# Mutating a nanobody against a thioesterase domain-containing protein

The target is a thioesterase domain-containing protein.

Target sequence: MLNSKKIPVKMLSQDAFSSWLGIKILEVEKGRCKVAMTVRKEMLNSMNKAHGGISYSLADTAFGFAANTHGKFAVSIETSINHIEALNEGDYLIAESVIEKVGNKLGFNIVEVKRGDELVALFKGVVYRTNKDWE

Starting nanobody, numbered sequentially along the chain: EVQLVESGGGLVQPGGSLRLSCTTSTSLSNIVENGWYRQAPGKQRELVASIAIKGLKFYADSMKGRFTISRDNARNTVFLEMNNLTTEDTAVYYCNADFLLGGLSIKDYWGQGTQVTVSS

This is the structural model for those sequences.
């Protein structure tokens, strides 16, 4: 039985990397997911800014959760990110899927990463929707 | 043009086993999912089993425990091992492959099918 809210919670519970990052789910709806994290000191590069992989990982999590709420196991096949603003230790980041197009075989998402009201990264992702259903 | 060639079908008694093979004319590296489907007379084509990227395997509920899908990338071949067959498994079995093209489109290919007949 498909339940849109249960899929991302299950995925996060099984995702050691996202849990290590401190990623929390704020909102889940079918095709939409909002997640948050805080930049920690060990996430900084030599210039005391968050490593680019941090915002990417938060956005990728929102993307994967949103894409899987449609009931098919969906696997990422292509992603890109535009880094707009440098991030500092202590920044509270929210990633939210804002546009989705779901076809038979492919799903497309745009995810915004924000610090407060400020857009700090823009993420685009493509999933392949497999034949496997979430239980 | 990509070709899929099935083999291994035939006549078998109830309770018997068959192994179907599907060889592709090209590398499996661009395939995001391989599937086995079947179509019995008067029925719609239905998924039997598939194997997706990262080795994710899927089985229709009635096939779980009896059928096994696997891939041999070196031989560009996908297998379906069918055990404990019943007359209800009688159908034409088709190999299918979803290829990722140009980074943003999926092209599916189908074999011509191989007949499996289960009768006493």
């Amino acid at each position: 039985m498909l339940n849109s809210k249960k899929i991302p919670v299950k995925m996060l519970s099984q995702d050691a990397f996202s849990s290590w990052l401190g990623i929390k789910i704020l909102e889940v709806e079918k095709g939409r997911c909002k997640v948050a994290m805080t930049v920690r000191k060990e996430m900084l590069n030599s210039m005391n800014k968050a490593h680019g992989g941090i915002s990417y990982s938060l956005a990728d999590t929102a993307f994967g959760f949103a894409a899987n709420t449609h009931g098919k196991f969906a696997v990422s096949i292509e992603t890109s990110i535009n880094h707009i603003e440098a991030l500092n230790e202590g920044d509270y980041l929210i990633a939210e899927s804002v546009i989705e197009k779901v076809g038979n075989k492919l799903g497309f998402n745009i995810v915004e990463v924000k610090r407060g009201d400020e857009l700090v990264a823009l993420f685009k992702g493509v999933v392949y929707r497999t034949n496997k259903d979430w239980e | 043009e990509v070709q899929l060639v099935e083999s291994g079908g035939g006549l078998v008694q109830p309770g018997g086993s068959l192994r179907l093979s599907c060889t592709t004319s090209t590398s499996l590296s661009n395939i995001v999912e391989n599937g086995w489907y079947r179509q019995a007379p008067g029925k719609q084509r239905e998924l039997v089993a598939s194997i997706a990227i990262k080795g994710l395997k899927f089985y229709a509920d009635s096939m779980k425990g009896r059928f096994t899908i696997s891939r041999d990338n070196a031989r560009n071949t996908v297998f379906l091992e069918m055990n404990n067959l019943t007359t209800e498994d009688t159908a034409v079995y088709y190999c299918n492959a979803d290829f990722l093209l140009g980074g943003l489109s999926i092209k599916d290919y189908w074999g011509q099918g191989t007949q499996v007949t289960v009768s006493s």

The structures here are computed rather than measured, so read every effect on binding as a prediction.

## Design 1

The variant with Phe58 to Tyr and Lys107 to Thr is predicted to bind about as strongly as the starting nanobody, which remains the running best. In CDR2, Phe58 rests against the target's Thr130 and Lys132. Tyrosine keeps the ring, adds a hydroxyl and meets Asn131 and Lys132, much the same stretch of loop. Position 107, in CDR3, holds no lasting contact with either side chain.

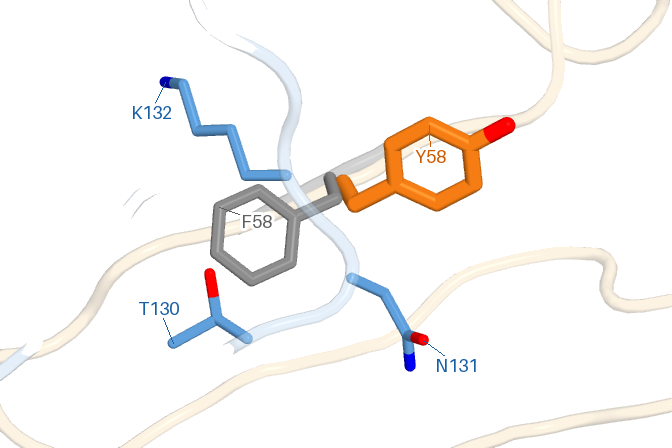
Phe58 to Tyr beside Thr130, Asn131 and Lys132, with the old side chain gray, the new one orange and target residues blue. In every panel, a dashed line is a polar contact in that particular model; a bond that most other predictions lack is treated as absent in the text.

## Design 2

With Ser50 to Glu and Leu104 to Phe, predicted recognition of the target is far poorer than in the running best. Ser50 in CDR2 grazes the target's Asn131, while Leu104 in CDR3 skims Glu78, Leu106, Phe108 and Val126. The variant cannot be placed reliably, so there are no new contacts to read. Both replacements are larger, and crowding at either site is plausible.

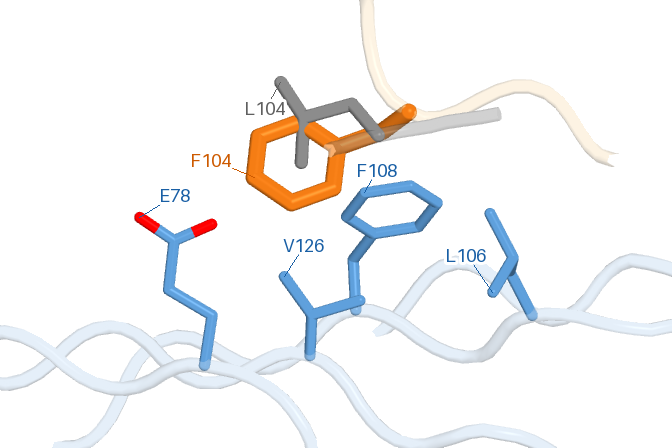
Leu104 to Phe near the target's Glu78, Leu106, Phe108 and Val126.

## Design 3

For Ile53 to Glu with Ser105 to Thr, the prediction is impaired binding. Ile53 in CDR2 lies against the target's Val75, and Ser105 in CDR3 only brushes its Leu106. Again no dependable pose emerges. I suspect the carboxylate, a poor partner for a greasy valine, though the threonine is not tested separately.

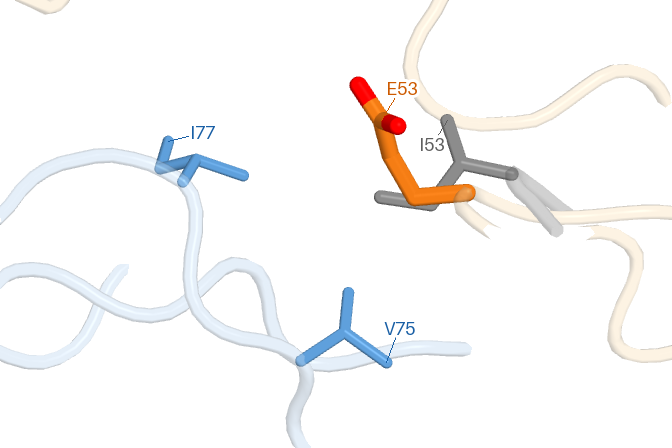
Ile53 to Glu near the target's Val75 and Ile77.

## Design 4

The expected effect of Lys57 to Arg and Gly103 to Asp on binding is roughly neutral. Lysine and arginine at CDR2 position 57 both make only glancing contact with the target's Lys132, and CDR3 position 103 has no steady partner before or after. Both seem peripheral, and neither mutation is kept.

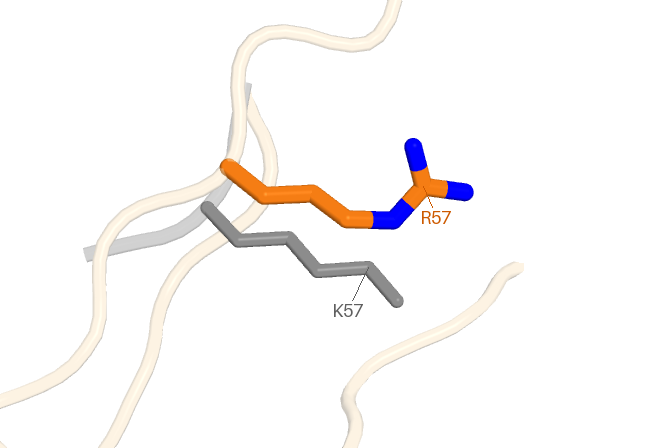
Lys57 to Arg, with no target residue close enough to draw.

## Design 5

The variant with Phe58 to Leu and Leu100 to Ser is expected to bind about as well as the running best, which stays unchanged. Leu58 keeps the contacts with the target's Thr130 and Lys132, so a ring appears optional there. Ser100 in CDR3 gives up the target's Ile77, but the nanobody's Ile53 picks it up. Framework residues Tyr37 and Leu47 also gain contacts, with the target's Asn131 and Lys132 respectively. These gains may offset the loss.

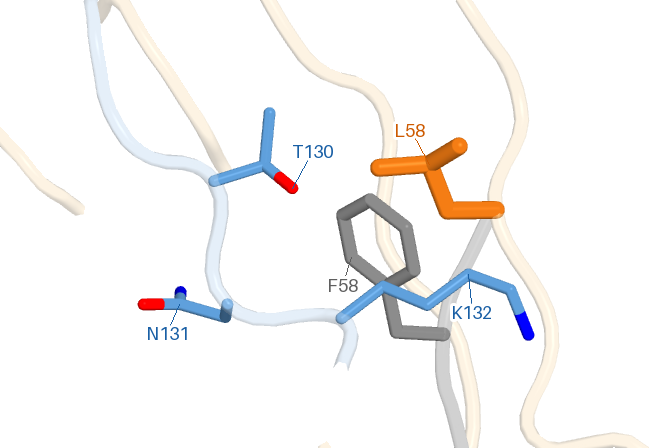
Phe58 to Leu beside the target's Thr130, Asn131 and Lys132.

## Design 6

With Lys54 to Arg and Leu56 to Ile, modelled recognition of the target is greatly improved, and this becomes the running best. Both sit in CDR2. Lys54 has no steady partner, whereas arginine just reaches the target's Val75 and Ser76. Leu56 only grazes Val75, whereas isoleucine settles against Phe73, Thr130 and Lys132. Branching nearer the backbone may help it fit between these two target loops. That is the more visible change, but the gain belongs to the pair.

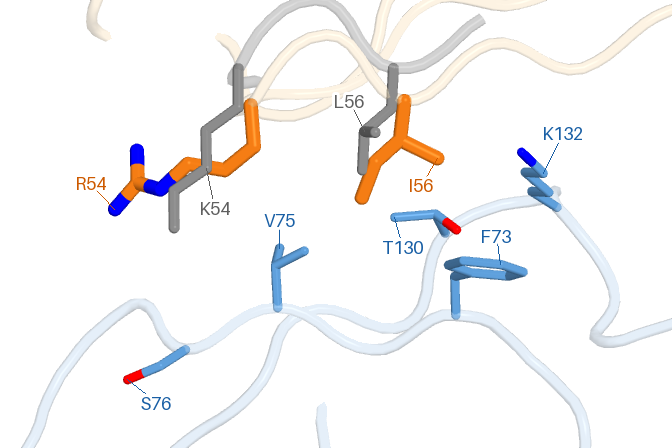
Leu56 to Ile and Lys54 to Arg with the target's Phe73, Val75, Ser76, Thr130 and Lys132.

## Design 7

For Val32 to Ala with Phe58 to Tyr, the prediction is essentially unaltered binding, and neither is kept. Alanine in CDR1 still meets the target's Tyr128, as valine does, so a smaller side chain seems tolerable. At 58, both rings lie against the target's Asn131 and Lys132. Elsewhere, the nanobody's Leu104 loses the contact it makes with Glu78 in the running best, at no evident cost.

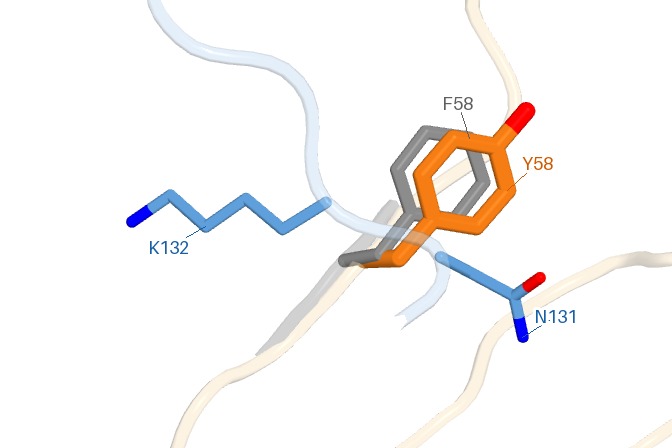
Phe58 to Tyr beside the target's Asn131 and Lys132.

## Design 8

The predicted effect of Arg54 to Gly and Leu104 to Val on binding is negative. Glycine loses arginine's light touch on the target's Val75 and Ser76 and may loosen CDR2. The shorter valine leaves the target's Glu78 and merely brushes its Leu106 and Phe108. Both mutations shorten the nanobody's reach, and either could be responsible.

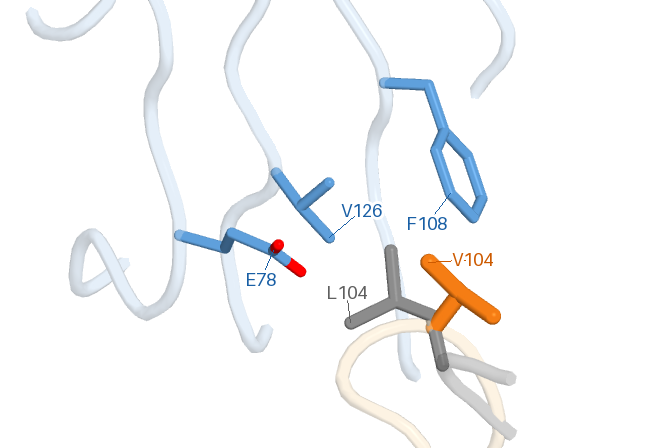
Leu104 to Val near the target's Glu78, Phe108 and Val126.

## Design 9

The variant with Val32 to Trp and Phe58 to Ser is predicted to bind less strongly than the running best. Tryptophan covers the target's Ile77 as well as Tyr128. Serine retains Asn131 and Lys132 and adds a hydrogen bond to the Asn131 backbone, while the nanobody's Glu33 gains a salt bridge to Lys105. But its Ile56 comes away from Phe73 and Thr130, and its Asp98 no longer lies snugly against Tyr128. The bulky indole may shift the nanobody, or the small serine may leave Ile56 unsupported.

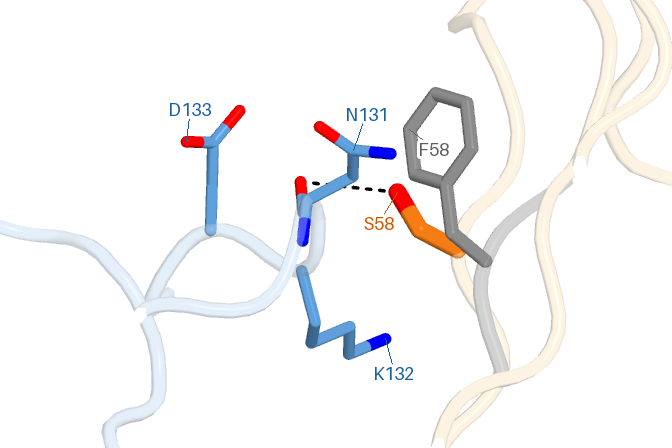
Phe58 to Ser beside the target's Asn131, Lys132 and Asp133.

## Design 10

With Val32 to Leu and Phe58 to Tyr, predicted recognition of the target is improved, and this is the new running best. The partners are unchanged: the target's Tyr128 for position 32, and Asn131 and Lys132 for 58. Design 7 differs only in having alanine at 32, so leucine accounts for the advantage over that variant. It may cover the target's ring more fully without tryptophan's bulk, although the contacts alone do not show this.

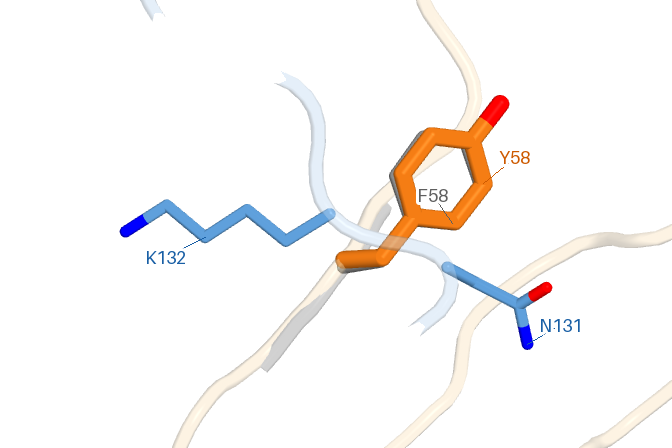
Phe58 to Tyr with the target's Asn131 and Lys132.

## Design 11

For Leu32 to Trp with Ile106 to Ser, the prediction is severely impaired binding. Leu32 leans on the target's Tyr128, and the nanobody's Ile106, in CDR3, spans that ring and the target's Lys105 and Leu106. The variant has no trustworthy pose. Tryptophan may crowd Tyr128 while serine strips away nonpolar cover, and I cannot separate the two.

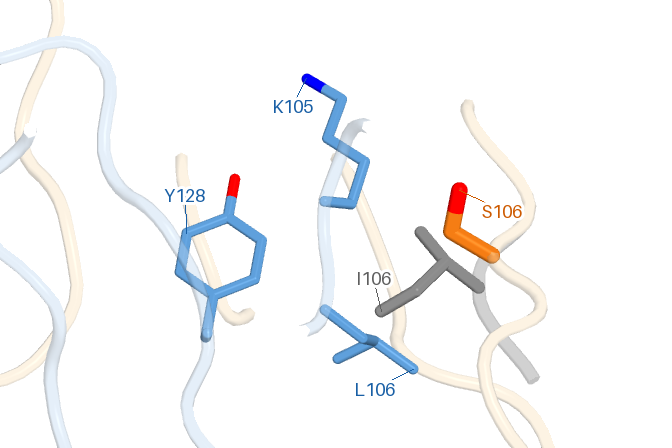
Ile106 to Ser, laid onto the earlier design's pose, near the target's Lys105, Leu106 and Tyr128.

## Design 12

The modelled effect of Ser29 to Leu and Leu104 to Ile on binding is negative. Position 29, in CDR1, makes no lasting contact either way. Isoleucine at 104 trades the target's Glu78 for Phe108 and Val126, which look like better company for a hydrocarbon side chain. The contacts do not explain this result.

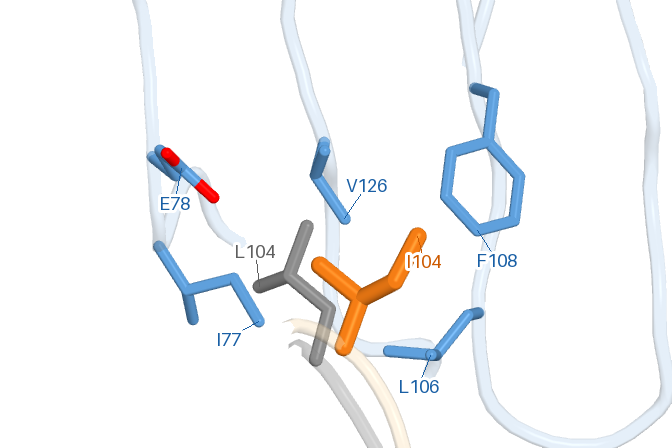
Leu104 to Ile near the target's Ile77, Glu78, Leu106, Phe108 and Val126.

## Design 13

The variant with Lys57 to Thr and Ile106 to Val is expected to bind about as strongly as the running best, and is not kept. Threonine grazes the target's Lys132 just as lysine does. Valine loses Tyr128 but holds the target's Lys105 and Leu106, suggesting that a smaller residue can serve at this CDR3 position if it stays nonpolar.

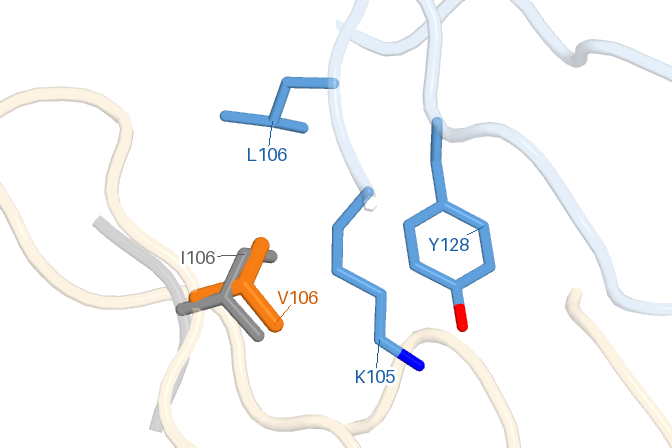
Ile106 to Val beside the target's Lys105, Leu106 and Tyr128.

## Design 14

With Leu32 to Gly and Glu33 to Phe, expected recognition of the target is far poorer than in the running best. Glu33 in CDR1 hydrogen-bonds to the target's Tyr128 and to Asn131, including its backbone, and nestles against both and Thr130. A phenyl ring cannot make those bonds, and glycine removes the neighboring side chain from Tyr128. No convincing pose is found, plausibly because both holds are lost at once.

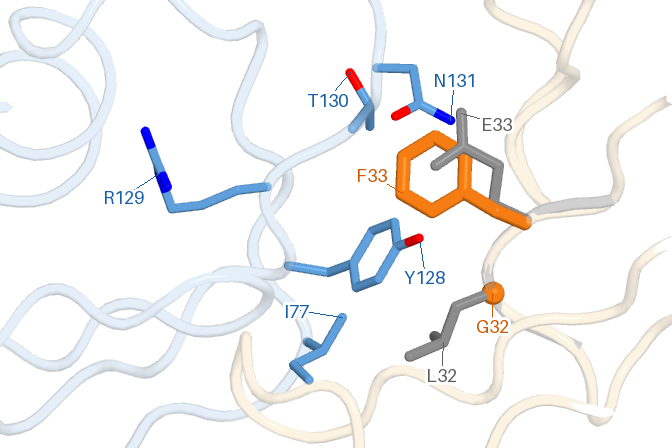
Glu33 to Phe and Leu32 to Gly, laid onto the earlier design's pose, near the target's Ile77 and Tyr128 through Asn131.

## Design 15

For Ser50 to Asn with Ile53 to Val, the prediction is strongly impaired binding. In the running best, Ser50 hydrogen-bonds to the target's Asn131, which the larger asparagine only brushes. Val53 still meets the target's Val75. The nanobody's Tyr37 and Tyr58 gain hydrogen bonds to Asn131, the latter to its backbone, but Glu33 and Leu47 lose their close fit around it and Ile56 leaves Thr130. I infer that this target loop is less well seated, though either mutation could contribute.

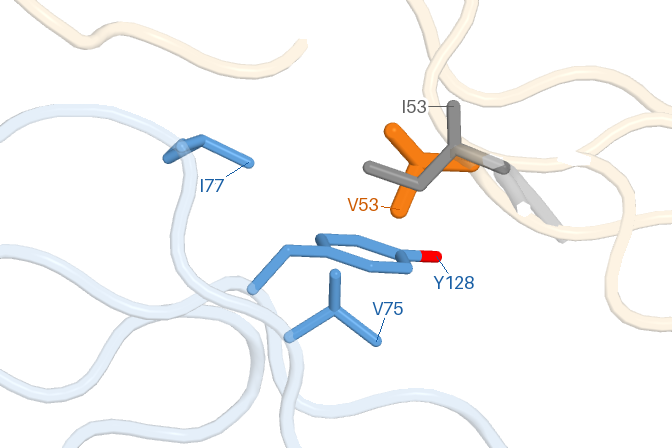
Ile53 to Val near the target's Val75, Ile77 and Tyr128.

## Design 16

The computed effect of Glu33 to Tyr and Asp98 to Glu on binding is strongly negative. Tyr33 touches the target's Tyr128 but loses glutamate's hydrogen bonds and its contacts with Thr130 and Asn131. In CDR3, Glu98 preserves aspartate's salt bridge to the target's Lys105 and hydrogen bond to Tyr128, though it no longer rests against that ring. The nanobody's Leu32 gains Ile77, while Leu47 loses Asn131 and Tyr58 loses Lys132. The broken network at 33 is the likelier cause, but it is not isolated.

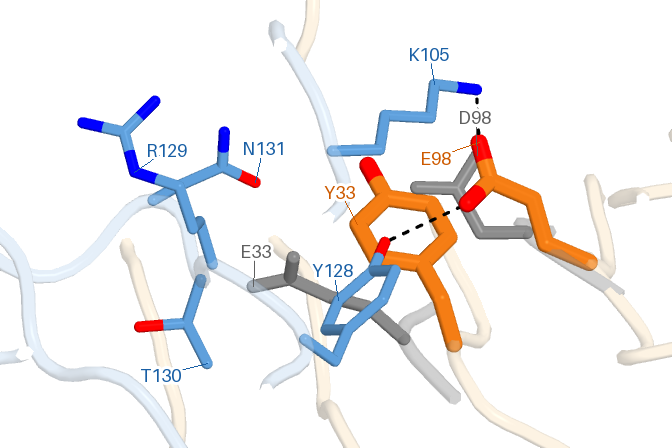
Glu33 to Tyr and Asp98 to Glu with the target's Lys105 and Tyr128 through Asn131.

## The best design

Design 10 is the best overall, carrying Val32 to Leu, Lys54 to Arg, Leu56 to Ile and Phe58 to Tyr. It is predicted to bind far better than the starting nanobody, with moderate confidence in the modelled interface.

Final sequence: EVQLVESGGGLVQPGGSLRLSCTTSTSLSNILENGWYRQAPGKQRELVASIAIRGIKYYADSMKGRFTISRDNARNTVFLEMNNLTTEDTAVYYCNADFLLGGLSIKDYWGQGTQVTVSS

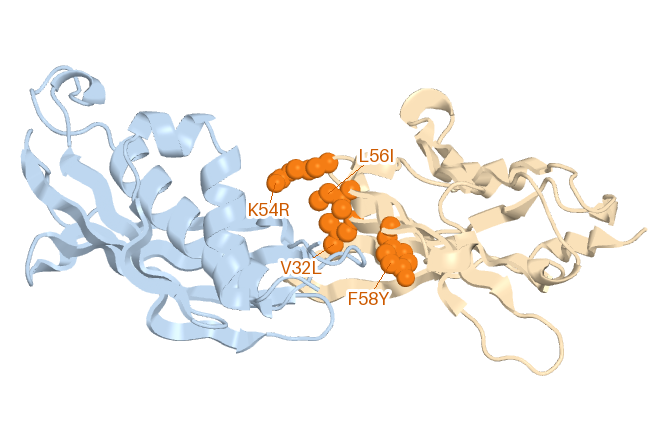
The final complex, with the target pale blue, the nanobody pale orange and side chains that differ from the start as orange spheres.

## What this target wants

The predictions favor a close, polar fit around the target's Tyr128 and Asn131. On the nanobody, Glu33 hydrogen-bonds to both, a small Ser50 bonds to Asn131 with Leu47 alongside, and Asp98 links Tyr128 to a salt bridge with Lys105.

Around that core they favor medium-sized aliphatic side chains: Leu32 on the target's Tyr128, Ile53 on Val75, Ile56 among Phe73, Thr130 and Lys132, Leu104 by Glu78, and isoleucine or valine at 106 against Lys105 and Leu106. Arg54 suits the edge, where in the final model it lies along the target's Val75 and hydrogen-bonds to the Ser76 backbone. Nanobody position 58 accepts phenylalanine, tyrosine or leucine, and 57, 100, 103 and 107 appear forgiving.

The predictions disfavor designs with aromatics at 33, tryptophan or glycine at 32, larger residues at 50, glutamate or valine at 53, serine at 106, or a replacement for Leu104. Each of these comes with a second mutation, so treat them as cautions rather than individually established effects.